# Designing a minibinder for a Caldivirga Roadblock/LC7 protein

The target is a Roadblock/LC7 family protein from Caldivirga.

Target sequence: MEVSGLRSEINRLLQSELDDVDGIIAVALVSTNGLPLGFVQRGNLNISSVDLSLFSTLMTNVINRIRRINPDSWFINFKHRVVIINGDQYSVIIINNNDLSIIAVFENYVDINILTYRLINDLDLLSNLISGPLGK

Starting binder sequence: MPRITIIRDDGRTIILESPYSAEEIRRIVEESDDPESREVLKEVKKGSPILELIYILLLVPGFKVIEV

Predicted complex (target, then binder):
């Protein structure tokens, strides 16, 4: 099986989010180590998959620091963790499971509940796609 | 004020609230000598739409933690 075929299939799914939700400006899929597996963005934007991979790595460090400070408030058993970072012009949502993170950059008018639901479904589908019989 | 919201599928929510405005965060991070911040900012393109959000993440250790 060609690795480039898997990447194309990942990017096709991510691109469908850009096509279907007007306010999304970039979507990435990264591994737990921050390795970018897929990336799409609207044209003429100055975002790279490396930018979003760095962002995911930074967020993991933040979460780990929170867990050390507040161990009793941290519930470990979860299927998905949703992190929303609100900025003035743009926001980022990161949804991860134990293996993968899906990251979207979006304009602040986007309905976050709808976006979260869509991205959780995407993450589950991508997890199944990647975890096939090839052994990850 | 910038905010980070962490939601688990069990409904628990943790909010990290900034004691600073987005503009103040930008200034603090840009004037910082912190090696981690300098290394990250070296890799991010100037003018990137996510630069503000990266500034927010770099200053998070100073945010107030609220459990809801």

All structures and binding outcomes here are computed predictions, not measurements.

## The start of binder helix 3

Problem: Is I50K a gain-of-affinity mutation?

Solution: No, predicted affinity falls sharply, and the starting design stays the incumbent. Binder I50, in helix 3, packs against target D51 and V105. The lysine design has no reliable pose. Lysine might seem a good partner for D51, but burying its charge beside V105 probably costs too much.

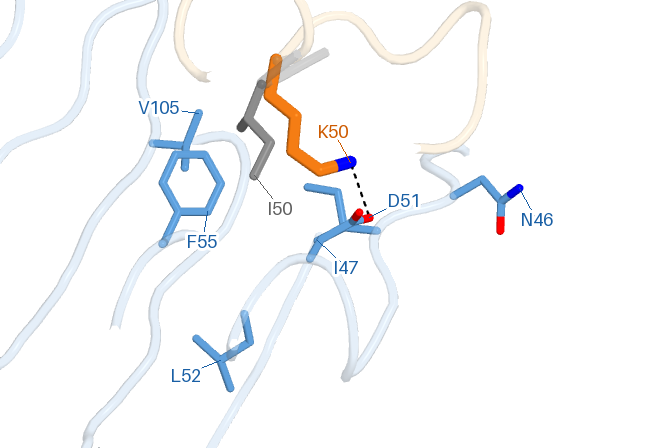
I50K near target D51, F55 and V105, with the old side chain gray, the new one orange and target residues blue. Dashes in these pictures mark polar contacts in a single prediction; only those that persist from model to model count as bonds in the text.

Problem: What does E52Q do to binding?

Solution: It severely impairs predicted binding. Binder E52 lies against target G87 and D88 and hydrogen-bonds to the D88 backbone. Glutamine would remove the repulsion between the two acids, yet the complex can no longer be modelled with confidence. The charged carboxylate may be the better hydrogen-bond acceptor here.

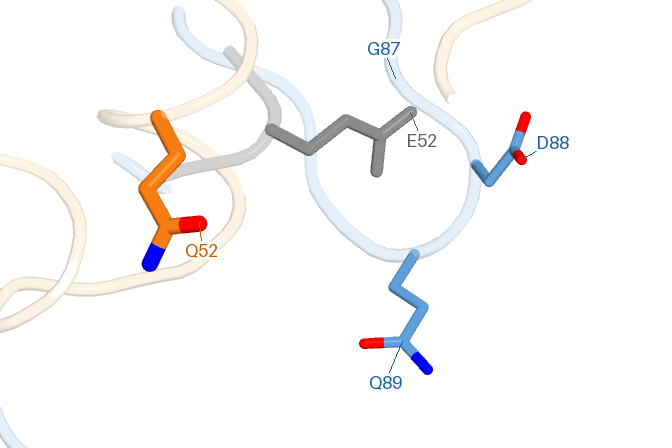
E52Q laid onto the earlier pose, with target G87, D88 and Q89.

## The binder's strands and nearby positions

Problem: I'm tempted to drop R3M with I56K. Would I miss a better binder?

Solution: No, predicted binding declines steeply. Binder R3, in strand 1, makes a backbone hydrogen bond with target N86, while I56 in helix 3 rests on target I85. The new design finds no dependable pose. A charge beside greasy I85 is a plausible cause, but neither mutation is tested alone.

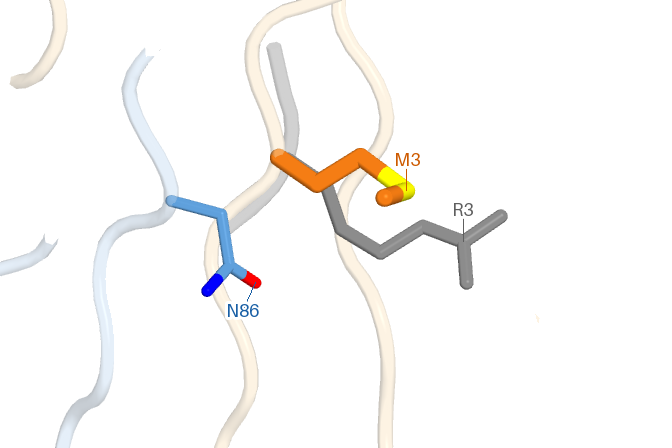
R3M beside target N86.

Problem: Does R8G raise affinity?

Solution: Yes, predicted affinity improves, and this design becomes the incumbent. Binder R8, in strand 1, packs on target W74, whereas glycine only grazes target F78 through R81. Binder D9 loses its F78 contact and a hydrogen bond to the K79 backbone. In exchange, binder I4 and I6 reach target M59, and I6 also meets I63. Glycine's flexibility may let the strand settle against this hydrophobic surface.

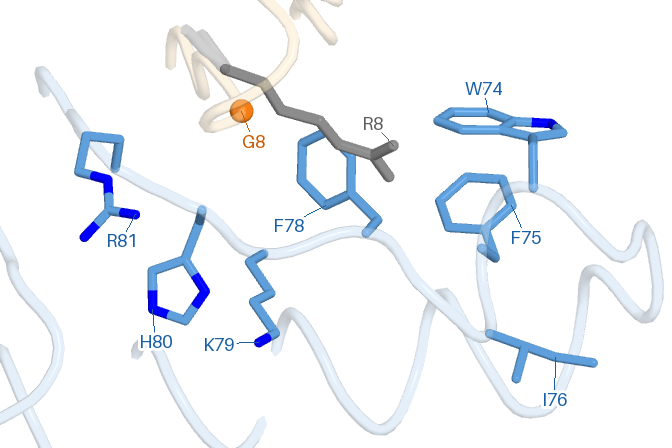
R8G with target W74 and F78 through R81.

Problem: How does V65F affect binding?

Solution: It weakens predicted binding. Binder V65, in strand 3, has no persistent target contact, and phenylalanine only brushes target I66 and N70. Binder D9 recovers its lost contacts, but I6 leaves target F78, and I7 loses both V82 packing and a backbone bond to R81. The larger side chain seems to disturb strand pairing while adding little.

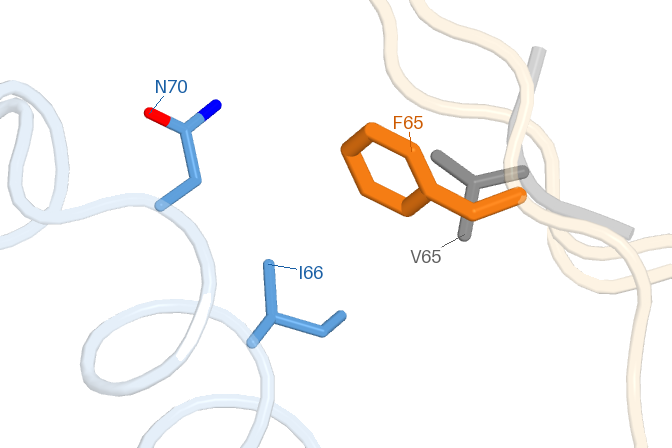
V65F near target I66 and N70.

## The two ends of binder helix 3

Problem: Would dropping K45T mean missing a better binder?

Solution: No, it is predicted to bind far worse. Binder K45, in the loop before helix 3, packs against target N46. With threonine, the pose becomes uncertain. A short, branched side chain might reshape the loop, but this modest contact doesn't explain so large a loss.

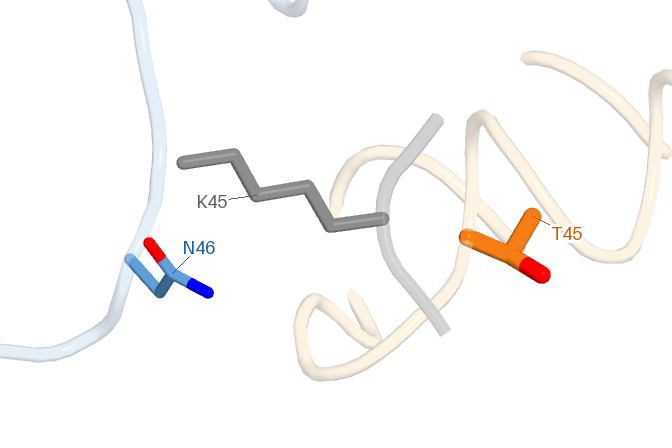
K45T laid onto the earlier pose, beside target N46.

Problem: Is P61Y with G62Q a gain-of-affinity pair?

Solution: Yes, predicted affinity rises, and both mutations join R8G in the incumbent. Binder P61, late in helix 3, touches only target R65. Tyrosine spreads across target N61, N64 and R65, and its backbone hydrogen-bonds to R65, as does that of binder F63. Position 62 makes no lasting contact before or after. Binder I6 picks up target I66 and I56 meets I85, though the new M59 and I63 contacts go. A broad ring plausibly suits these long polar side chains, but this design cannot separate the two mutations.

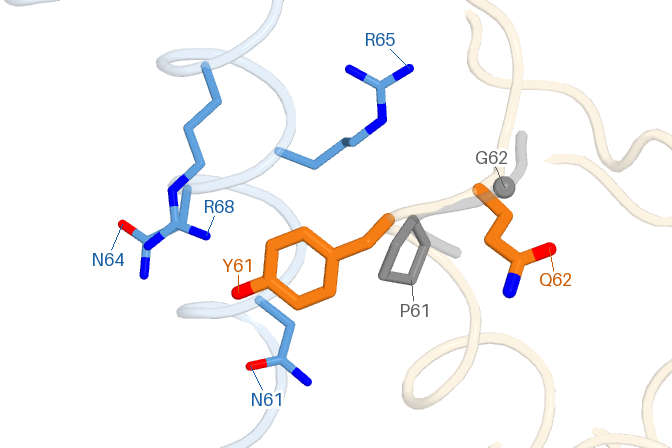
P61Y and G62Q with target N61, N64, R65 and R68.

## The face along the target's helices

Problem: What does I14L do to binding?

Solution: It impairs predicted binding. Binder I14, in strand 2, nestles against target I66, F75 and F78. Leucine keeps I66 but trades both phenylalanines for W74. Binder I6, I50 and I56 also lose contacts. The two residues are equally large, so isoleucine's advantage probably lies in its shape and its preference for strands.

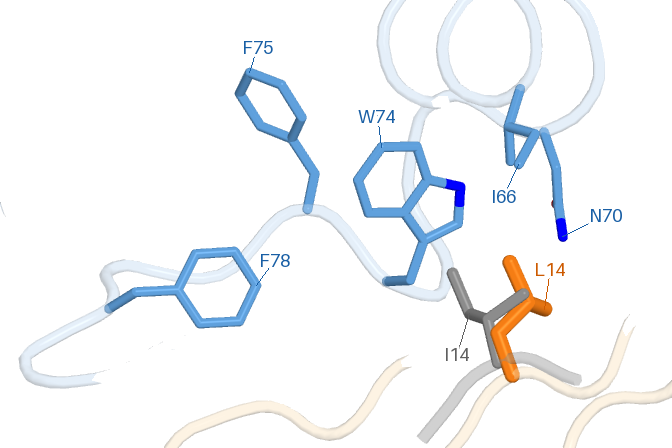
I14L among target I66, W74, F75 and F78.

Problem: I'm tempted to skip the reversion Y61P. Would I miss an improvement?

Solution: No, predicted binding declines. Proline gives up tyrosine's packing on target N61 and N64 and the backbone bond to R65, which it now hardly reaches. New contacts from binder L16 and L57 apparently don't compensate. Because binder Q62 stays in place, this design shows that Y61 itself contributes in the model.

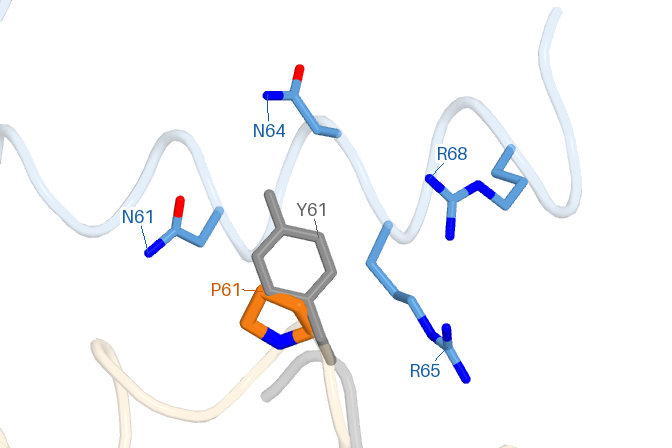
Y61P with target N61, N64, R65 and R68.

## Binder helices 1 and 2 and the strands

Problem: Is A22V a gain-of-affinity mutation?

Solution: No, predicted affinity is about the same, so the incumbent keeps A22. Either residue at this helix 1 position touches target D88. Binder E52 gains a hydrogen bond to the target Q89 backbone and I54 reaches target L54, without clear benefit. Extra hydrophobic bulk probably earns little beside an aspartate.

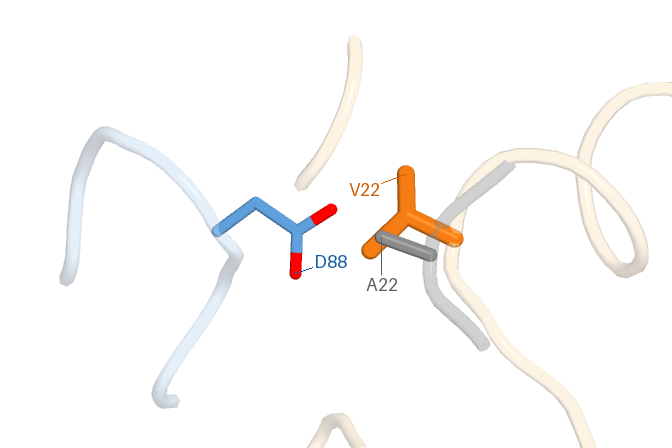
A22V beside target D88.

Problem: How do R12E and E36A together affect binding?

Solution: They greatly weaken predicted binding. Binder position 12, in strand 2, touches target W74 either way, though glutamate cannot offer arginine's attraction to an aromatic ring. In helix 2, alanine removes the hydrogen bond from binder E36 to target N61. Binder F63 also loses its bond to target R65, and I6 leaves I66. Either mutation could be responsible.

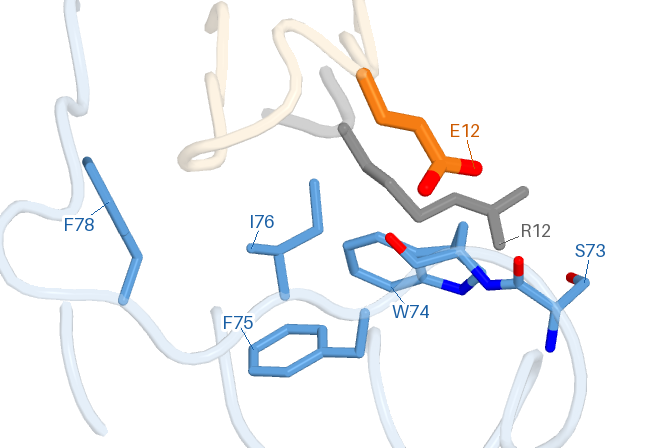
R12E near target W74, F75 and F78.

Problem: Would dropping I4L with E36K cost us a better binder?

Solution: No, predicted binding is much poorer. Binder position 4, in strand 1, still packs on target I85, but K36 only skims target L58 and N61, without glutamate's hydrogen bond. Binder F63 and I6 again lose target R65 and I66. Both designs that replace E36 fare badly, which suggests it matters, although each carries another mutation.

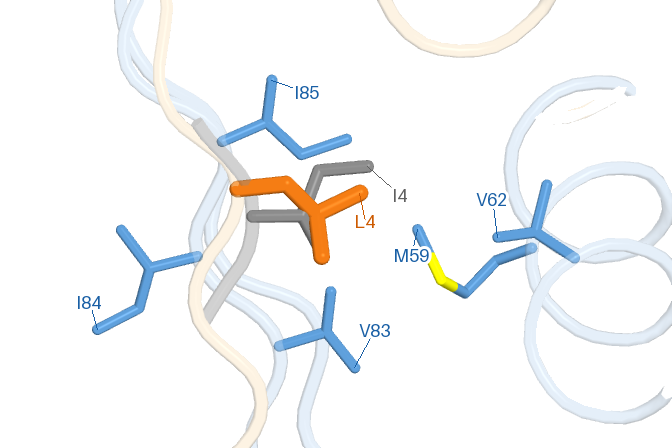
I4L near target V83, I84 and I85.

## In and around binder helix 3

Problem: Does P49A with F63Y raise affinity?

Solution: No, predicted affinity drops heavily. Binder P49, just before helix 3, sits against target N46, I47 and Y90, while F63, just after it, bonds to target R65 through its backbone. No convincing pose remains. Alanine may loosen the loop, or tyrosine's hydroxyl may fit poorly, and the effects cannot be separated.

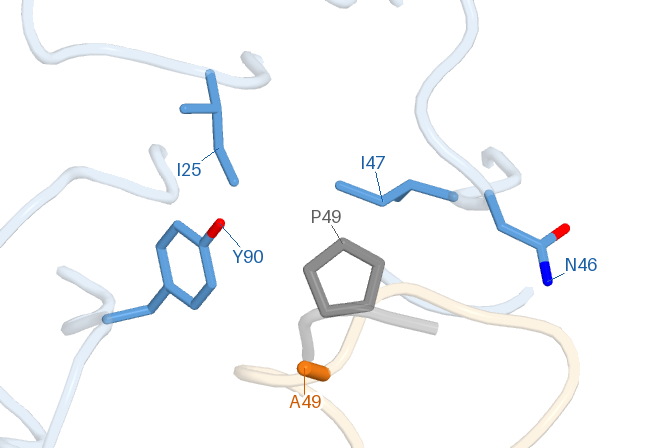
P49A laid onto the earlier pose, with target I25, N46, I47 and Y90.

Problem: What does L58W do to binding?

Solution: It strongly impairs predicted binding. Binder L58, in helix 3, faces the target's own L58, and tryptophan keeps that contact. Some new contacts form elsewhere, but binder K45, L53 and V65 lose target N46, F55 and I69, respectively. The bulky ring probably shifts the helix out of its best fit.

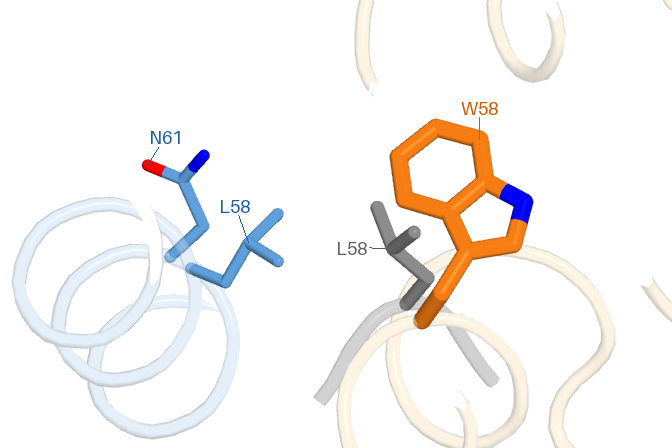
L58W beside target L58 and N61.

Problem: I'm tempted to drop I50T. Would I miss a better binder?

Solution: No, predicted binding falls a long way. In the incumbent, binder I50 packs against target D51, F55 and V105. Threonine keeps the branching but is smaller and polar, and, like lysine, it yields no trustworthy pose. Together they suggest that this site needs a hydrophobic side chain.

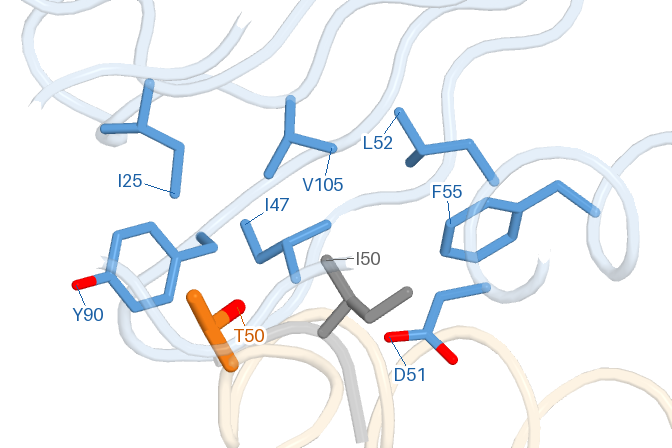
I50T laid onto the earlier pose, with target D51, F55 and V105.

## Binder strands 3 and 1

Problem: Is V65R a gain-of-affinity mutation?

Solution: No, it sharply reduces predicted affinity. Binder V65 now packs on target I69, whereas arginine finds no stable partner. Binder I6 moves from target I66 to I63, and F63 loses its bond to target R65. With the phenylalanine result, this suggests that the position prefers a compact side chain.

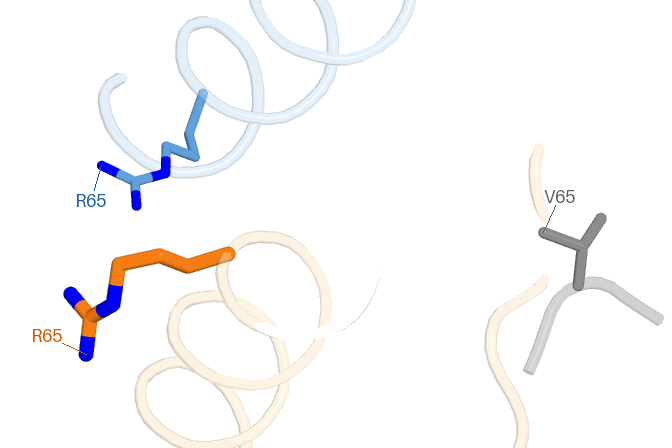
V65R near target R65, with the old binder laid onto the new pose.

Problem: How do R3L and I7E together affect binding?

Solution: They severely weaken predicted binding. In strand 1, binder L3 keeps the backbone bond to target N86. E7 keeps the one to V82, but loses isoleucine's packing on V82 and its backbone bond to R81. Binder F63 also lets go of target R65. A charge beside valine is a likely cause, though R3L cannot be ruled out.

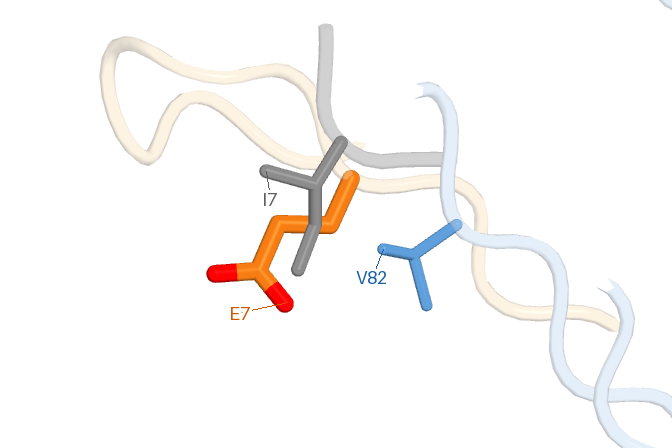
I7E beside target V82.

## The whole interface

The best design carries R8G, P61Y and G62Q. Its interface is modelled with confidence, and it is predicted to bind far better than the starting design.

Final binder sequence: MPRITIIGDDGRTIILESPYSAEEIRRIVEESDDPESREVLKEVKKGSPILELIYILLLVYQFKVIEV

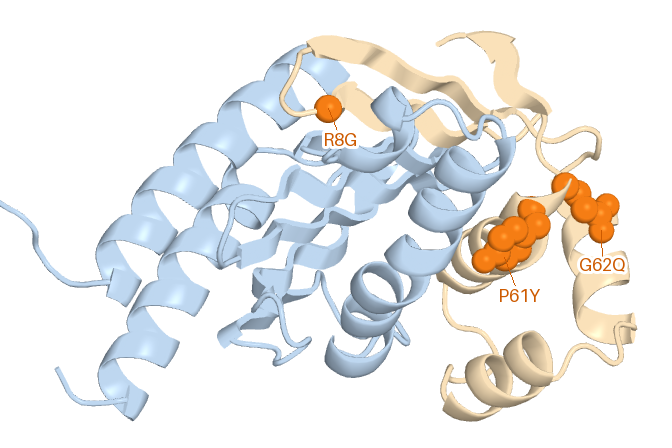
The final complex, with the target pale blue, the binder pale orange and the side chains that differ from the start as orange spheres.

The predictions favor a binder strand paired backbone to backbone with target K79 through N86. Binder I4, I6 and I7 supply hydrophobic packing, and glycine does better than arginine at position 8. Next door, binder I14 fits target I66, F75 and F78 better than leucine does.

They also favor a hydrophobic face on helix 3, where binder I50, L53, I54, I56, L57 and L58 cover target F55, L58, I85 and their neighbors. At the polar edges, the preferred design keeps binder K45 by target N46, E52 at the D88 backbone and Y61 across N61, N64 and R65. Binder E36 and P49 look worth keeping too, though neither is changed alone.

The changes to avoid, according to the predictions, are polar or charged residues at binder position 50, extra bulk at 58 or 65, threonine at 45, proline at 61 and neutralizing E52 to glutamine.